Interviewer: What surface does the binder cover on this target, a predicted lipoprotein of the COG4315 family from Micrococcales?

Designer: The binder, a nanobody, covers a short helical stretch bearing a glutamate and a lysine, along with nearby loops that mix hydrophobic and charged side chains. All structures and binding effects here come from computation, not from measurement in a laboratory.

Interviewer: The target sequence, possibly one domain of the protein, is: MEETPAGFTLTTADTELGEVIVDADGNVVYHFDKDTQGADASACAGECATKWPAVPADADVELDGVSGETGTITGVDGEDQLTLNGWPLYYFAGDTEAGMTAGQGLMDVWWVLDPAGEPVH

The starting nanobody is: EVQLLESGGGLVQPGGSLRLSCAASGRAVSEFDMAWFRQAPGKERELVSEIETDGGLYYADSVKGRFTISRDNSKNTLYLQMNSLKPEDTAVYYCNALLFVNLVASEYWGQGTLVTVSS

Computed backbone of the complex, before any changes:
């Protein structure tokens, strides 16, 4: 019988920025420089959260080709948000197709992540 | 199209004040997230302050309590009031505007205005 686990996967994809972290659908995830590592709250609230939706935290996060420690905070909408190495993760609403990195470098504070979970500059 | 023009830079003594202006054309300043950045010689450009379309404000720790960002819709202009200036504030200051419409982000930069804080 085929296993169909409920869960969320972070994996990697090759992009023009190198190998970066994506979700299972190929959506790129972002680091936000205004956050505080290990804090229990996101610094991205209000209109920020509309443009940069939180990556949801799932009970069973799987890492495929990604190293680091996952965690959870309560996002600004009251729902659980995934962290990697204590940093909250985000999507960019302008990334309308898998593999897009349109959020990279915006306002000099939004960065894609390499497979070790480090922001790519 | 959209253009941003900074002005108001100059030479000022420590403890002095300046007000920077960023005149926008092509679109109303109320449609953008707008920000001031600065770049000192040999350093990376850094975010100084931001005002979002919904009025949300941000200040870098190094300028909190000394700088005030605001905008005047009737003049289509963004301002940065800089008080209690220090030599460390010496930099080229850039106006930045981010437009996010129909899931497309467009970012616009001015040419910069030089602020020198020196005795």
């Amino acid at each position: 019988m085929e296993e169909t686990p409920a869960g969320f996967t972070l994996t990697t994809a090759d992009t023009e920025l190198g190998e970066v972290i994506v979700d299972a659908d190929g959506n790129v995830v972002y680091h936000f420089d205004k956050d505080t590592q290990g804090a229990d709250a996101s610094a991205c609230a209000g209109e920020c959260a509309t443009k940069w939706p939180a990556v949801p935290a799932d009970a069973d996060v799987e890492l495929d080709g990604v190293s680091g420690e996952t965690g959870t905070i309560t996002g600004v909408d009251g729902e659980d948000q995934l962290t990697l190495n204590g940093w909250p993760l985000y999507y960019f609403a302008g990334d309308t197709e898998a593999g897009m990195t349109a959020g990279q470098g915006l306002m000099d504070v939004w960065w894609v992540l390499d497979p070790a979970g480090e922001p790519v500059h | 199209e959209v253009q941003l023009l900074e002005s108001g830079g100059g030479l000022v003594q420590p403890g002095g004040s300046l007000r920077l202006s960023c005149a926008a054309s092509g679109r109303a300043v109320s449609e953008f997230d707008m920000a001031w950045f600065r770049q000192a010689p040999g350093k990376e450009r850094e975010l100084v302050s931001e005002i979002e379309t919904d009025g949300g404000l941000y200040y870098a720790d190094s300028v909190k309590g000394r700088f005030t960002i605001s905008r005047d819709n009737s003049k289509n202009t963004l301002y940065l009031q800089m008080n209690s200036l220090k030599p460390e504030d010496t930099a080229v200051y850039y106006c930045n505007a981010l437009l996010f419409v129909n899931l497309v982000a467009s970012e616009y930069w001015g040419q910069g205005t030089l602020v020198t804080v020196s005795s």

Numbering runs sequentially along each chain, with no antibody scheme. Each trial mutates the reference, meaning the best design so far, and is compared with it. What happens with glutamine in place of Phe100 and glycine in place of Leu103?

Designer: Both sit in the binder's CDR3. Phe100 lies against the target's Lys51, Phe92, Ala93 and Gly94, and Leu103 against its Ala93 and Thr96. Predicted affinity is far lower, with no reliable bound structure. Losing two hydrophobic side chains probably weakens the grip here, though their effects cannot be separated.

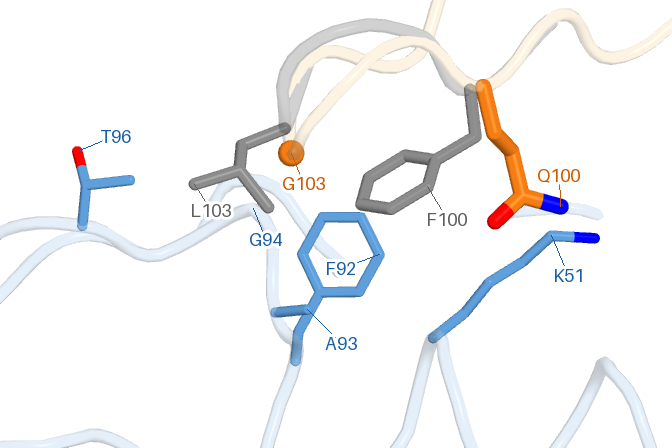
Glutamine in place of Phe100 and glycine in place of Leu103, overlaid on the earlier design's pose near target Lys51, Phe92, Ala93, Gly94 and Thr96, with old side chains gray, new ones orange and target residues blue. In every panel, a dashed line is a polar contact in that particular model; the discussion ignores those that don't recur across predictions.

Interviewer: What about arginine in place of Leu103?

Designer: The leucine touches the target's Ala93 and Thr96. Predicted affinity is essentially unchanged, so the reference stays. Arginine keeps only the Thr96 contact, and its long carbon stem may stand in for leucine.

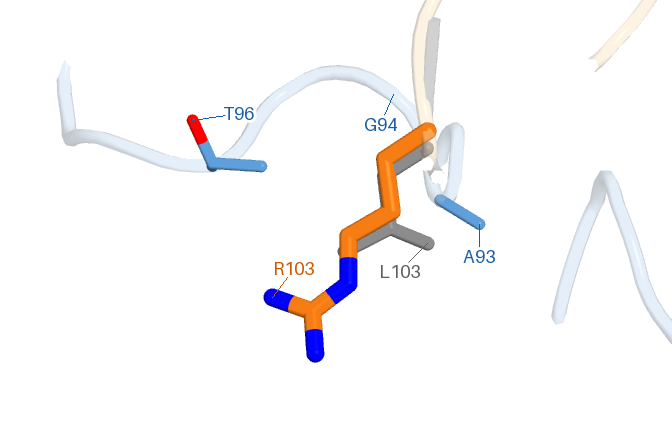
Arginine in place of Leu103, near target Ala93, Gly94 and Thr96.

Interviewer: And glutamine in place of Glu50?

Designer: Glu50, in CDR2, forms a salt bridge with the target's Lys34 and rests against its Met107. The mutation is computed to be neutral and is not kept. Glutamine hydrogen-bonds to Lys34 and still meets Met107, suggesting that an uncharged polar partner can serve this lysine.

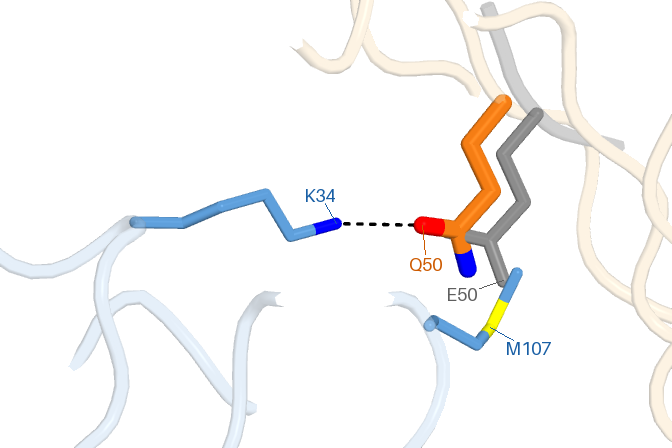
Glutamine in place of Glu50, with target Lys34 and Met107.

Interviewer: How about glutamine in place of Asp54, with tryptophan in place of Tyr58?

Designer: Both are in CDR2. Asp54 hydrogen-bonds to the backbone of the target's Glu47, but puts two negative charges close together. Tyr58 leans on the target's Lys34. Predicted affinity is higher, and this becomes the reference. Gln54 hydrogen-bonds to Glu47 through both backbone and side chain, while Trp58 stays against Lys34. Relief of repulsion or a broader ring beside the lysine could each contribute.

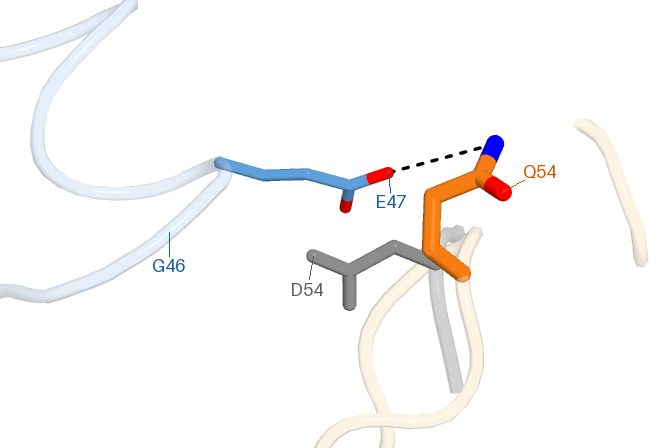
Glutamine in place of Asp54, beside target Gly46 and Glu47.

Interviewer: What does proline in place of Ala105 do?

Designer: This CDR3 alanine nestles against the target's Phe92 and Leu106. The mutation is computed to be unfavorable. Proline keeps both contacts, but the binder's Phe100 loses Ala93 and Gly94, and its Leu103 loses Thr96. Proline's constrained backbone probably shifts the loop.

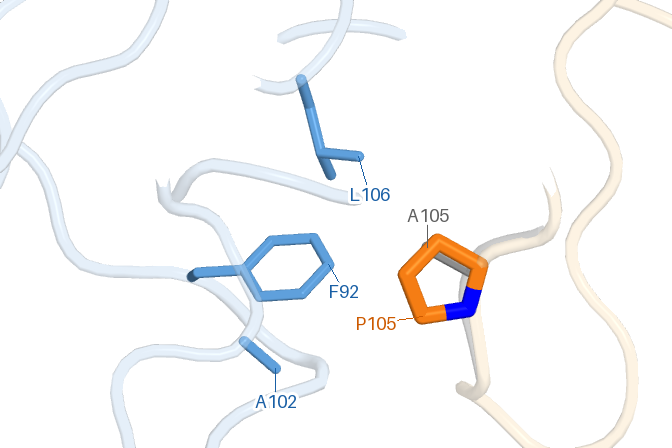
Proline in place of Ala105, with target Phe92, Ala102 and Leu106.

Interviewer: And isoleucine in place of Leu103?

Designer: Leucine meets the target's Ala93 and Thr96. Predicted affinity is much lower, and no dependable pose emerges. Since arginine is tolerated, shape may matter more than hydrophobicity: isoleucine branches right beside the backbone, unlike either leucine or arginine.

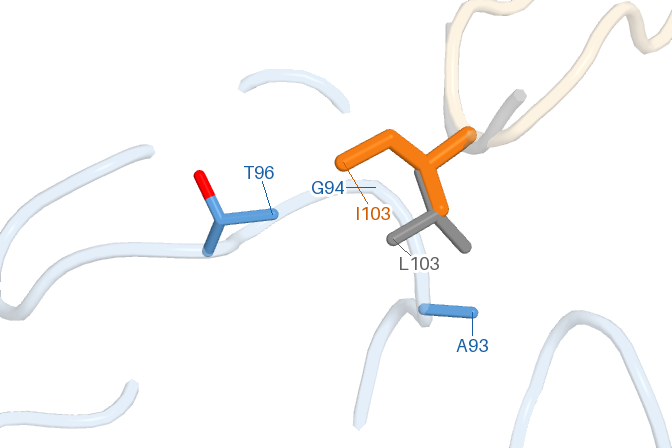
Isoleucine in place of Leu103, near target Ala93, Gly94 and Thr96.

Interviewer: What about aspartate in place of Ala105?

Designer: Alanine's methyl group sits by the target's Phe92 and Leu106. This is computed to be strongly unfavorable, leaving the binder's placement uncertain. A carboxylate would likely lose its surrounding water against those nonpolar side chains and get little in return.

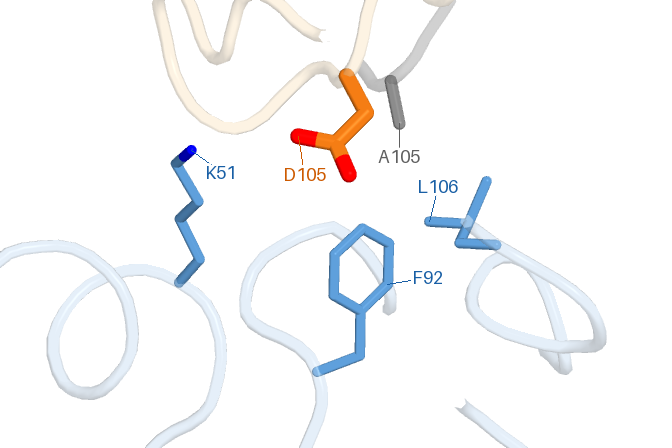
Aspartate in place of Ala105, with target Lys51, Phe92 and Leu106.

Interviewer: How does tryptophan in place of Phe100 fare, together with asparagine in place of Leu103?

Designer: The original pair covers the target's Lys51, Phe92, Ala93, Gly94 and Thr96. Predicted affinity is far lower, without a trustworthy complex to inspect. Tryptophan may be too bulky, or asparagine too short and polar.

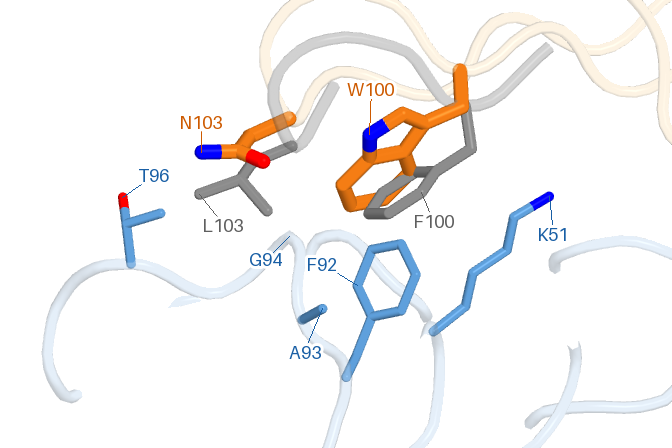
Tryptophan in place of Phe100 and asparagine in place of Leu103, near target Lys51, Phe92, Ala93, Gly94 and Thr96.

Interviewer: And tyrosine in place of Phe100, with phenylalanine in place of Leu103?

Designer: Phe100 spans the target's Lys51 and Phe92 through Gly94, with Leu103 alongside at Ala93 and Thr96. The pair is computed to be highly unfavorable, and the docking is unresolved. Both side chains grow, so crowding is plausible, but either could be responsible.

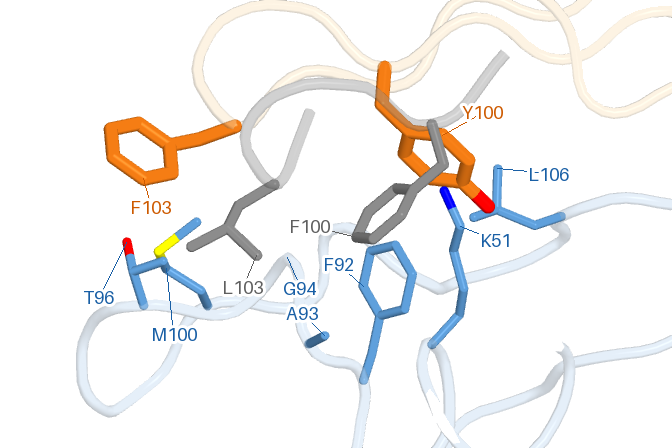
Tyrosine in place of Phe100 and phenylalanine in place of Leu103, with target Lys51, Phe92, Ala93, Gly94, Thr96, Met100 and Leu106.

Interviewer: What about leucine in place of Glu52 and methionine in place of Phe100?

Designer: Glu52, in CDR2, lies near the target's similarly charged Glu47, while Phe100 fills the patch by Lys51 and Phe92. Predicted affinity is much lower, with no convincing pose. Removing a repulsion should help in principle, so I suspect the lost ring, although this trial does not isolate it.

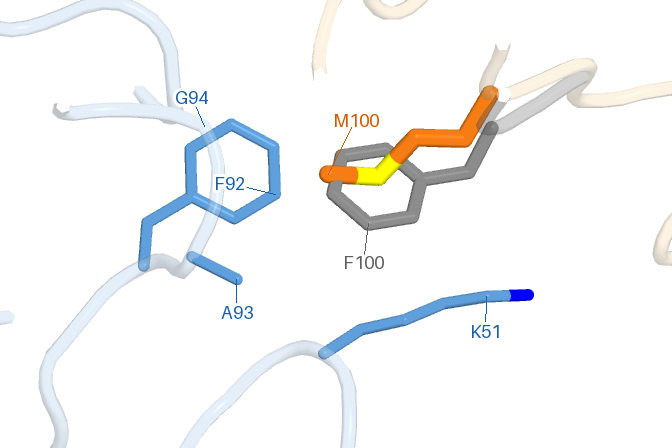
Methionine in place of Phe100, near target Lys51, Phe92, Ala93 and Gly94.

Interviewer: And lysine in place of Thr53, with methionine in place of Trp58?

Designer: Thr53, in CDR2, hydrogen-bonds to the target's Glu47 through backbone and side chain, and Trp58 rests on its Lys34. The combination is computed to be very unfavorable, and the bound arrangement is unclear. Lysine might seem a match for Glu47, but losing threonine's bonding or the aromatic face could outweigh that.

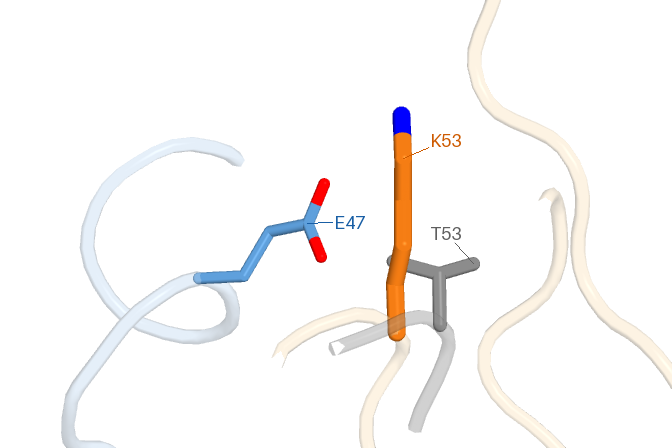
Lysine in place of Thr53, beside target Glu47.

Interviewer: What happens with leucine in place of Phe100?

Designer: The ring contacts the target's Lys51, Phe92, Ala93 and Gly94. Predicted affinity is far lower, and no credible pose remains. This single mutation suggests that hydrophobicity alone is insufficient, and that the patch suits phenylalanine's particular flat shape.

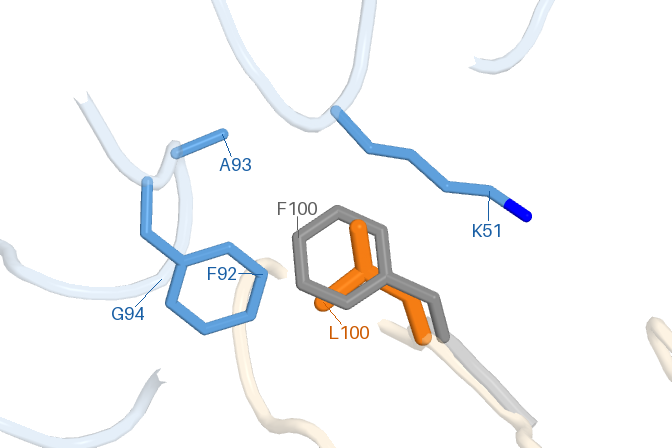
Leucine in place of Phe100, with target Lys51, Phe92, Ala93 and Gly94.

Interviewer: And aspartate in place of Glu50?

Designer: Glutamate pairs with the target's Lys34 and touches its Met107. The mutation is computed to be favorable and joins Gln54 and Trp58 in the reference. Aspartate keeps the salt bridge but drops the Met107 contact, so the contacts do not explain the gain. Perhaps it fits more easily than the longer glutamate or glutamine.

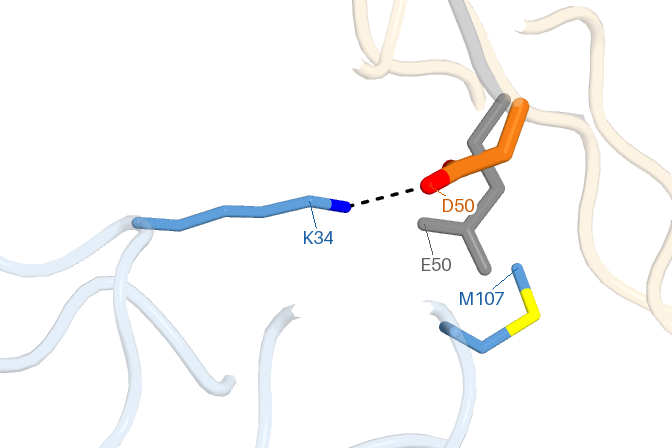
Aspartate in place of Glu50, with target Lys34 and Met107.

Interviewer: On this reference, what does proline in place of Ala105 do?

Designer: Here alanine touches only the target's Leu106. Predicted affinity is lower. Proline reaches Phe92 as well, but the binder's Phe100 again loses Ala93 and Gly94, and its Glu52 loses contact with Glu47. The local gain seems to cost the loop its seating.

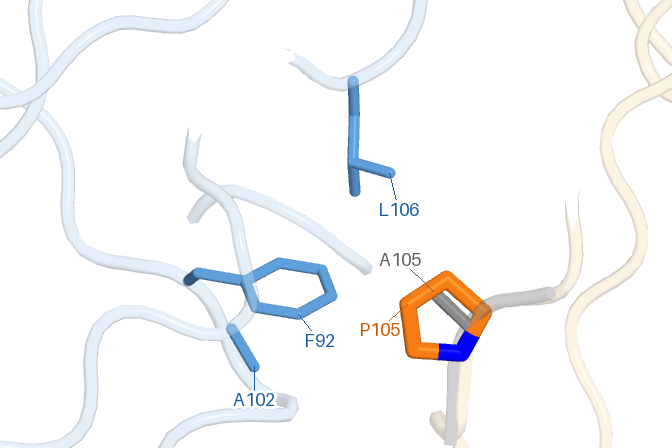
Proline in place of Ala105, near target Phe92, Ala102 and Leu106.

Interviewer: How about tyrosine in place of Asn96?

Designer: Asn96, at the base of CDR3, only grazes the target's Met107. Predicted affinity is much higher, making this the reference. Tyrosine lies against Met107 and hydrogen-bonds to its backbone. The binder's Asp50 also gains contact with Met107, and its Glu107 with Leu106. The ring probably fills unused space while placing its hydroxyl by a backbone partner.

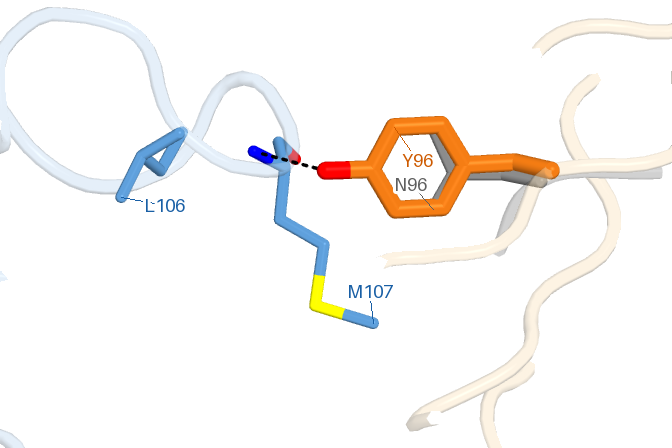
Tyrosine in place of Asn96, with target Leu106 and Met107.

Interviewer: And glutamate in place of Tyr96?

Designer: Tyrosine offers the target's Met107 both a packing surface and a backbone hydrogen bond. The mutation is computed to be strongly unfavorable. Glutamate still touches Met107, but the hydrogen bond is gone, and its charge likely suits the methionine poorly.

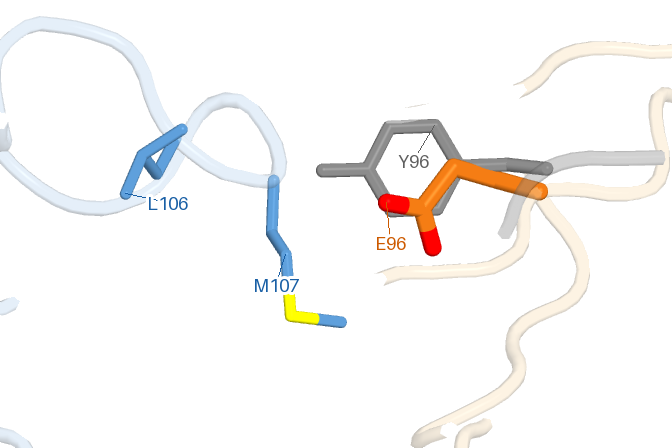
Glutamate in place of Tyr96, near target Leu106 and Met107.

Interviewer: What about valine in place of Thr53, with tyrosine in place of Phe100?

Designer: Thr53 hydrogen-bonds to the target's Glu47, and Phe100 covers its Lys51, Phe92, Ala93 and Gly94. Predicted affinity is far lower. Valine, lacking a hydroxyl, hardly reaches Glu47. Tyr100 keeps Lys51 and Phe92 but loses Ala93 and Gly94, and the binder's Leu103 leaves Thr96. The lost bond and a displaced ring may both matter.

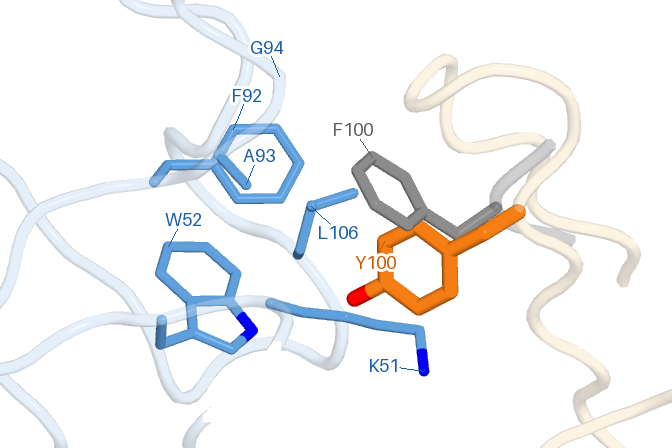
Tyrosine in place of Phe100, with target Lys51, Trp52, Phe92, Ala93, Gly94 and Leu106.

Interviewer: And arginine in place of Thr53?

Designer: Threonine's link is its hydrogen bond to the target's Glu47. Predicted affinity stays about level, and the reference stands. Arginine forms a salt bridge with Glu47, apparently trading one polar interaction for another of similar worth. Positive charge alone therefore seems unlikely to explain the earlier result with lysine and methionine.

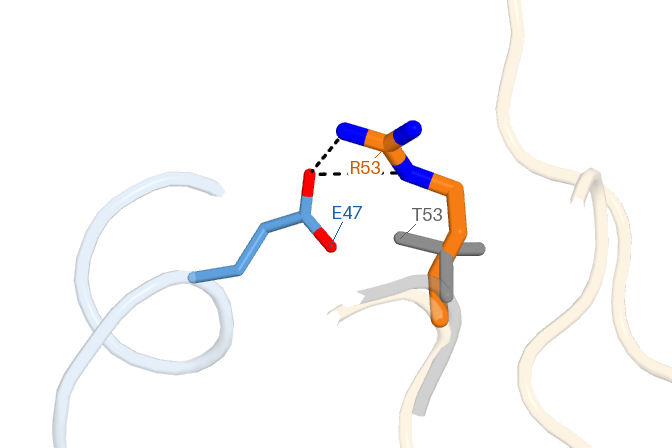
Arginine in place of Thr53, beside target Glu47.

Interviewer: Which design comes out best overall?

Designer: The one carrying Asp50, Gln54, Trp58 and Tyr96. Its interface is modelled with confidence, and its predicted affinity is far higher than that of the starting nanobody.

Its sequence is: EVQLLESGGGLVQPGGSLRLSCAASGRAVSEFDMAWFRQAPGKERELVSDIETQGGLWYADSVKGRFTISRDNSKNTLYLQMNSLKPEDTAVYYCYALLFVNLVASEYWGQGTLVTVSS

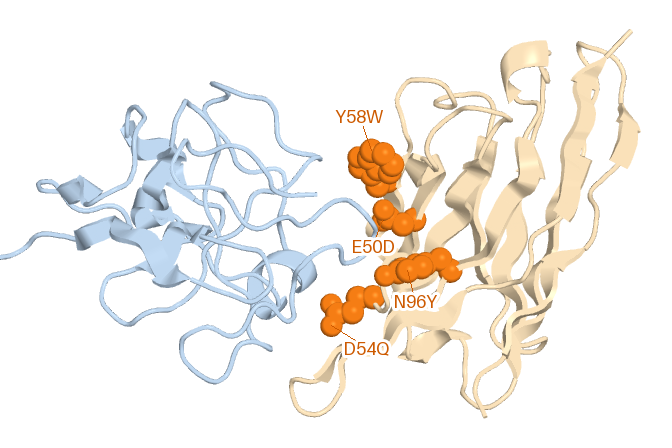
The whole final complex, with the target pale blue, the binder pale orange and side chains that differ from the start as orange spheres.

Interviewer: So what does this target want from a binder?

Designer: The predictions favor close-fitting aromatic rings at two sites. Binder position 96 suits tyrosine, which covers the target's Met107 and bonds to its backbone. Position 100 suits phenylalanine, against the target's Lys51 and Phe92 through Gly94. Every variant replacing it has far lower predicted affinity, though only leucine appears alone. Nearby, the predictions favor a small alanine at 105, and leucine or arginine at 103.

Around these, they favor polar complementarity. The target's Lys34 takes a short acid at binder position 50 and an aromatic face at 58. Its Glu47 takes hydrogen-bonding partners at 53 and 54, though the advantage of Gln54 is seen only together with Trp58. In the unmutated parts of the modelled interface, the binder's Asp33 pairs with Lys51, its Arg45 with Asp108, and its Phe37 rests on Met107 and Asp108, while its Glu107 bonds to the backbone of the target's Met107.

The predictions argue against acids at binder positions 96 and 105, proline at 105 and isoleucine at 103. Above all, they favor leaving the CDR3 loop seated as it is, with Phe100 against the target's Ala93 and Gly94.